Q: The target is a winged helix-turn-helix domain-containing protein from Pyrobaculum, possibly just one domain of it: MDKLNNEHLLRLINQVFNDSIPWKIVKVLAQDHYGLTLRELARRVGVAPKTLYRHIERLEKAGVLEVHKPSPRIKLIKLTSKYLWVKDFLQLNPHGE

The starting minibinder is: MTKEEEAEEVLKEFREALGERREKAAKKAFEYLEELIKEIEEKAIKAARNPYELRMYKNAYEGLLELLKIAIEEKREEREAEEQ

How does it sit?

A: All structures and binding outcomes here are computed, not measured. The binder's second helix lies along target H8, L9, L12, Q15 and V16. Its third covers a hydrophobic patch including target F17, W85 and F89, then reaches R54 and R58 with acidic side chains. This design is the first reference, the running best against which each trial is compared.

Q: Is A29->L + E74->R predicted to strengthen or weaken binding?

A: Predicted to weaken it greatly, leaving no reliable placement. Binder A29, in helix 2, grazed target V16, while E74, in helix 3, touched P22 and hydrogen-bonded to H55. Leucine may crowd the interface, and arginine may be repelled by target R54 and R58, but the effects cannot be separated.

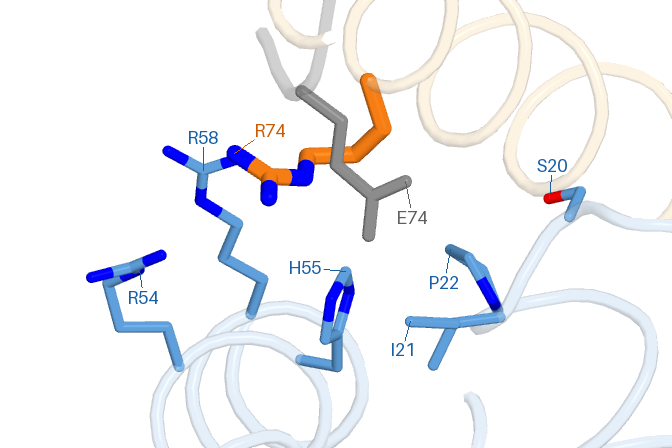
E74->R near target P22, R54, H55 and R58, with the old side chain gray, the new one orange and target residues blue. Each close-up shows one of several predicted models, with close polar atoms joined by dashes; the text follows the consensus of the predictions, so the two can differ.

Q: Is E35->R likely to make the binder stickier?

A: No, likely less sticky. The helix 2 glutamate hydrogen-bonded to target H8 and rested against L12, whereas arginine finds no lasting partner. Binder K43 also loses its hydrogen bond to the backbone of target N5, suggesting that this edge loosens.

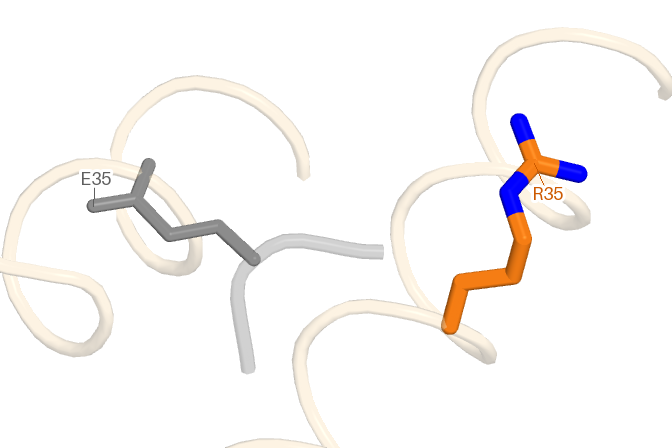
E35->R, with no target residue close enough to draw.

Q: Does Y32->L weaken or strengthen the association?

A: It is predicted to weaken it. Tyrosine reached from helix 2 to target Q15, and the shorter leucine makes no stable contact. The binder shifts, picking up contacts with target L9 and V16 but losing the hold of its E35 on H8 and L12.

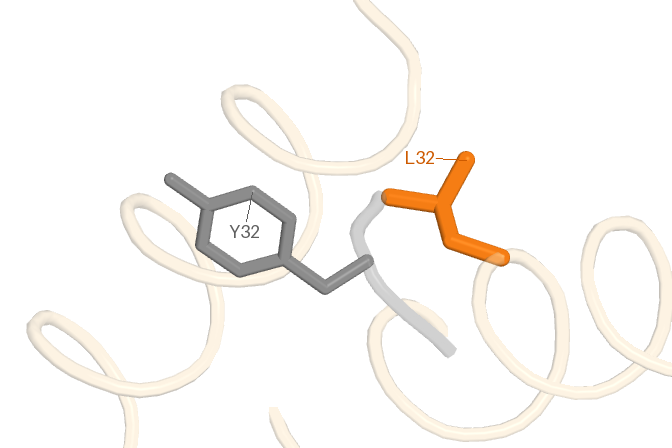
Y32->L, with the old binder overlaid on the new pose and no target residue nearby.

Q: Would G63->D make a stronger or weaker candidate?

A: Much weaker, the prediction suggests, with no dependable binding arrangement. This helix 3 glycine skims target Y83 and W85. Having no side chain probably lets the helix approach those rings, where aspartate would add bulk and a poorly solvated charge.

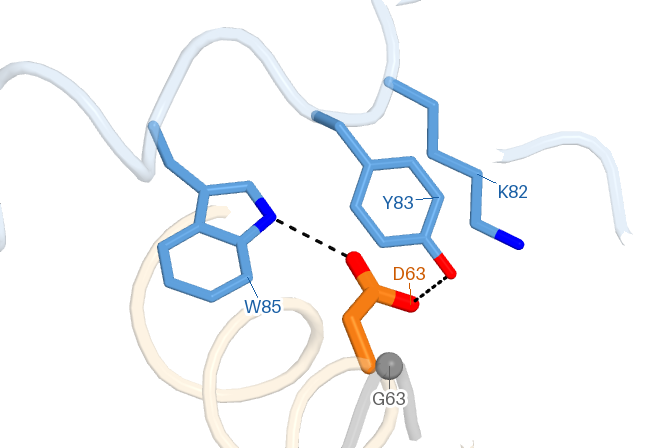
G63->D beside target K82, Y83 and W85.

Q: Is L64->Y + E74->D predicted to strengthen or weaken binding?

A: Predicted to weaken it sharply, and the binder's placement becomes uncertain. Binder L64, in helix 3, nestled among target I13, F17 and W85, where tyrosine may not fit. Aspartate keeps the charge at binder position 74 but may fall short of target H55. Either could be responsible.

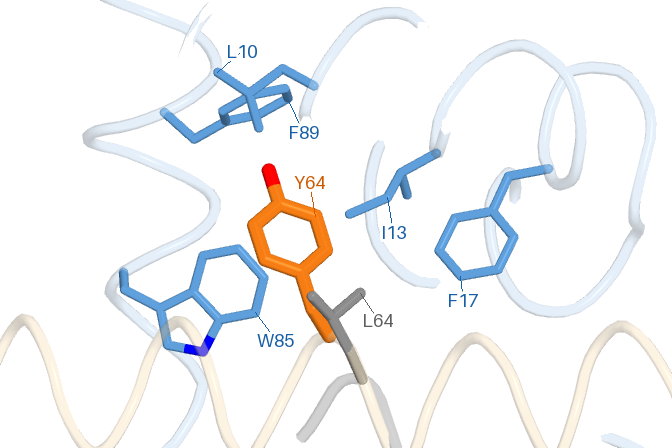
L64->Y among target L10, I13, F17, W85 and F89.

Q: Is L64->Y alone likely to make the binder stickier?

A: No, likely far less sticky, again without a trustworthy pose. This substitution is enough to explain the previous result, so the effect of E74->D remains unknown. The pocket at target I13, F17 and W85 apparently suits leucine better than a larger ring with a polar tip.

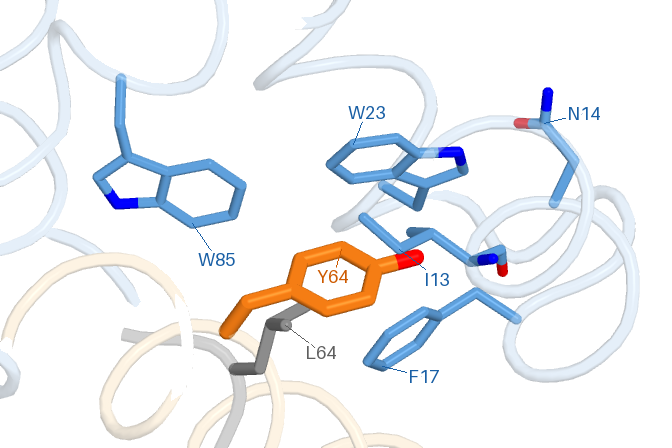
L64->Y overlaid on the earlier pose, near target I13, F17, W23 and W85.

Q: Does Y32->Q weaken or strengthen the association?

A: It weakens the modelled association. Glutamine only brushes target Q15, and binder E35 again loses its hydrogen bond to target H8, despite a new one from binder Y52 to target D88. With the leucine result, this suggests that the broad ring helps seat helix 2 in this pose.

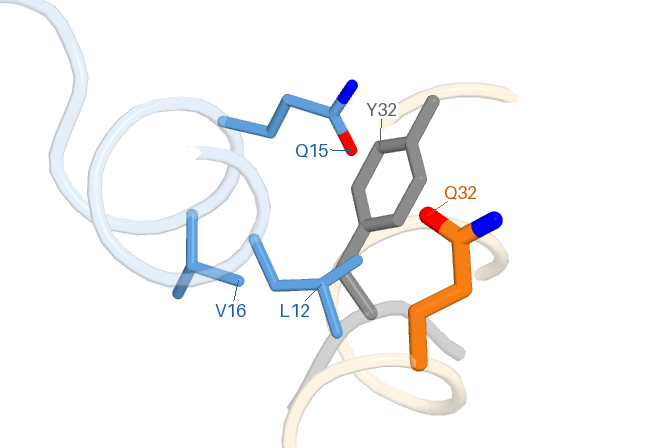
Y32->Q near target L12, Q15 and V16.

Q: Would R21->E + R49->Y make a stronger or weaker candidate?

A: Stronger, by prediction, and it becomes the reference. Neither arginine had a regular partner. The new glutamate in helix 2 just reaches target Q15, while the loop tyrosine makes no lasting contact. The interface rearranges: binder F14 and R22 meet target V16, and binder A25 meets Q15, as binder Y32, L33 and E35 give up earlier contacts. That reseating may explain the gain, but neither substitution can be singled out.

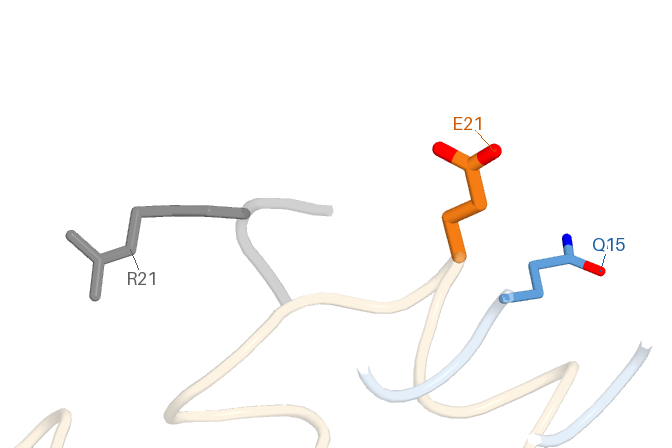
R21->E near target Q15, with the old binder overlaid on the new pose.

Q: Is N59->D predicted to strengthen or weaken binding?

A: Neither; predicted binding stays about the same, and the reference keeps asparagine. This helix 3 position hydrogen-bonds to target W85 through its backbone, which either residue can do.

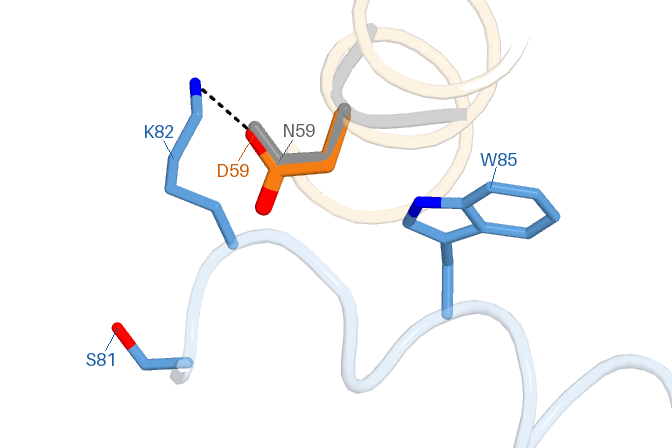
N59->D beside target S81, K82 and W85.

Q: Is E4->K + E53->R likely to make the binder stickier?

A: Yes, likely stickier, and both are carried forward. Binder E53, in helix 3, sat close to the like charge of target D2. Arginine replaces that repulsion with a salt bridge, and binder Y57 gains a hydrogen bond to D2 too. Position 4, in helix 1, has no stable contact either way, so E53->R is the plausible cause, though it is not tested alone.

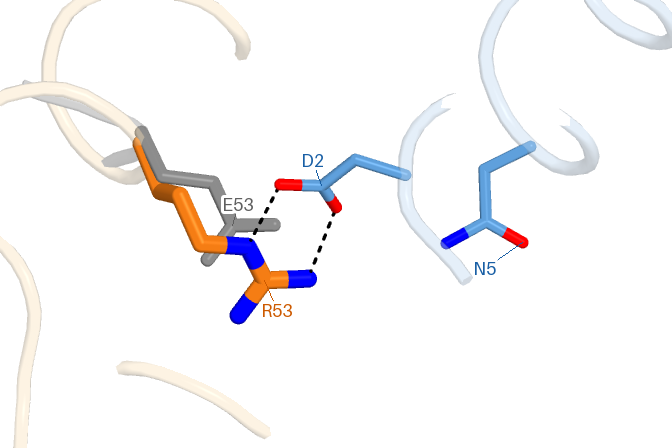
E53->R near target D2 and N5.

Q: Does Y32->I + N59->D + E73->A weaken or strengthen the association?

A: It is predicted to strengthen it, giving a new reference. Binder Y32 had by now moved to target N5, H8 and L9. Isoleucine keeps nonpolar contact with H8 and L9 but drops the hydrogen bond to N5, a different setting from the earlier trials at this position. Binder D59 now forms a salt bridge with target K82. In helix 3, A73 gives up one with target R58, while E77 gains one with R54. No substitution earns sole credit, and N59->D alone was neutral earlier.

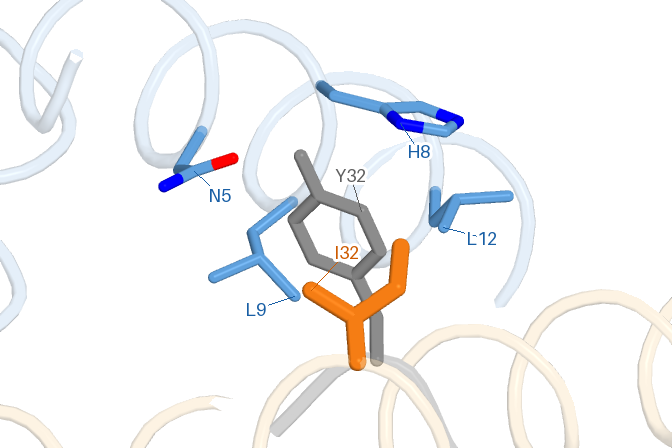
Y32->I beside target N5, H8, L9 and L12.

Q: Would A44->G make a stronger or weaker candidate?

A: Stronger, according to the prediction, so it joins the reference. Neither residue at this helix 2 position has a persistent target contact, so the contacts do not explain the gain.

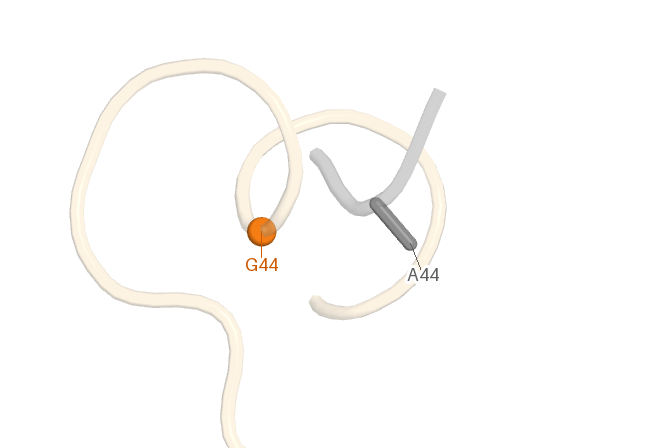
A44->G, with no target residue close enough to draw.

Q: Is K28->E + F30->Q predicted to strengthen or weaken binding?

A: Predicted to weaken it greatly. Both lie in helix 2. Binder position 28 keeps touching target L12 and adds Q15, while position 30 has no steady partner before or after. Binder R22 and A26 leave target V16, L33 leaves target L9, and E39 nears the like-charged target D2. Losing phenylalanine may disturb the binder's own packing.

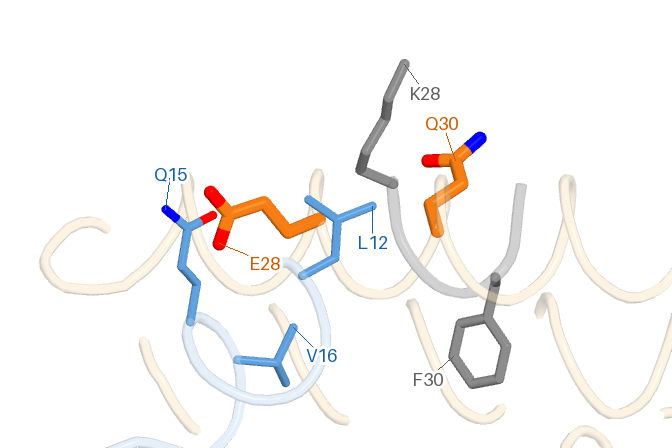
K28->E + F30->Q with target L12, Q15 and V16, the old binder overlaid on the new pose.

Q: Is K28->E + I45->S likely to make the binder stickier?

A: No, likely unchanged, and the reference stands. Binder E28 stays against target L12 and adds a hydrogen bond to H8. Position 45, in helix 2, engages the target with neither side chain. K28->E appears tolerable, which points toward F30->Q in the previous loss.

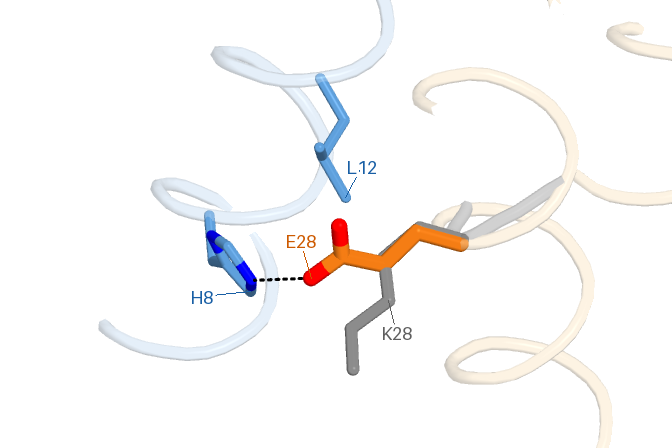
K28->E beside target H8 and L12.

Q: Does R22->N + M56->L + A60->M weaken or strengthen the association?

A: It greatly weakens the predicted association. Binder position 22 trades packing against target V16 for a hydrogen bond to its backbone. In helix 3, L56 keeps target W85 but loses D88 and F89. M60 adds target L9 to W85 and F89, yet binder Y57 loses target D2 and F89, and binder L67 loses W85. The bulkier residue at 60 may prop the helix away, though blame cannot be assigned.

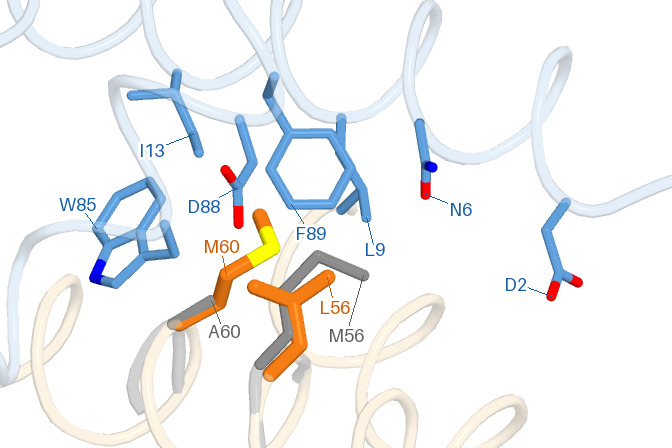
A60->M and M56->L near target L9, W85, D88 and F89.

Q: Would K28->E + E66->M make a stronger or weaker candidate?

A: Neither; it seems equivalent in the prediction and is not kept. Binder E28 again hydrogen-bonds to target H8. In helix 3, E66 only skimmed target A62 and Y83. Methionine settles against A62, but binder I70 loses that contact, perhaps an even exchange.

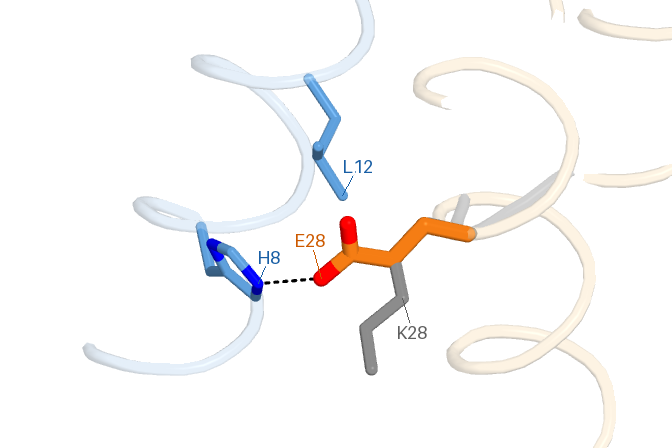
K28->E next to target H8 and L12.

Q: Which design is best overall?

A: The one carrying E4->K + R21->E + Y32->I + A44->G + R49->Y + E53->R + N59->D + E73->A. It has a confidently modelled interface and is predicted to bind far better than the start.

Its sequence is: MTKKEEAEEVLKEFREALGEEREKAAKKAFEILEELIKEIEEKGIKAAYNPYRLRMYKDAYEGLLELLKIAIAEKREEREAEEQ

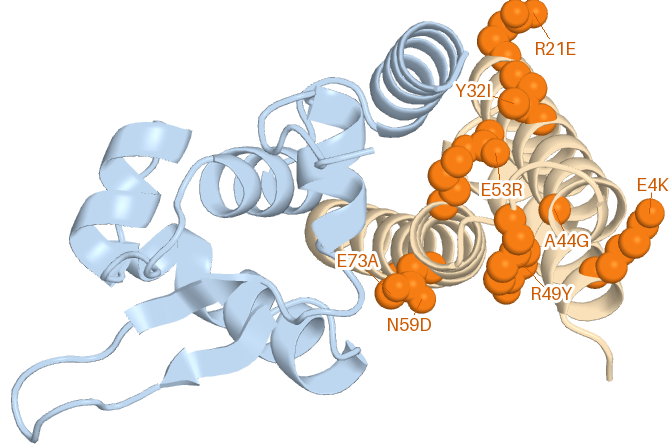
The final complex, with the target pale blue, the binder pale orange and side chains that differ from the start as orange spheres.

Q: What does this target want from a binder?

A: The predictions favor a closely fitted hydrophobic center. Binder M56, Y57 and A60 cover target F89 and its surroundings, while binder L64, L67, L68 and A71 gather around F17. Glycine at 63 seems to leave room for target Y83 and W85. Along helix 2, binder A29, I32 and L33 supply nonpolar surface to target L9 and L12, with binder F14, R22 and A26 against V16.

At the edges, they favor complementary charges: binder R53 facing target D2, binder D59 and E62 facing K82, and binder E74 and E77 facing the R54 and R58 patch.

They disfavor aspartate at binder position 63 and tyrosine at 64, and, in the starting pose, arginine at 35 and leucine or glutamine at 32. Combined trials also suggest caution about replacing binder F30, enlarging A29 or A60, shortening M56, or reversing the charge of E74.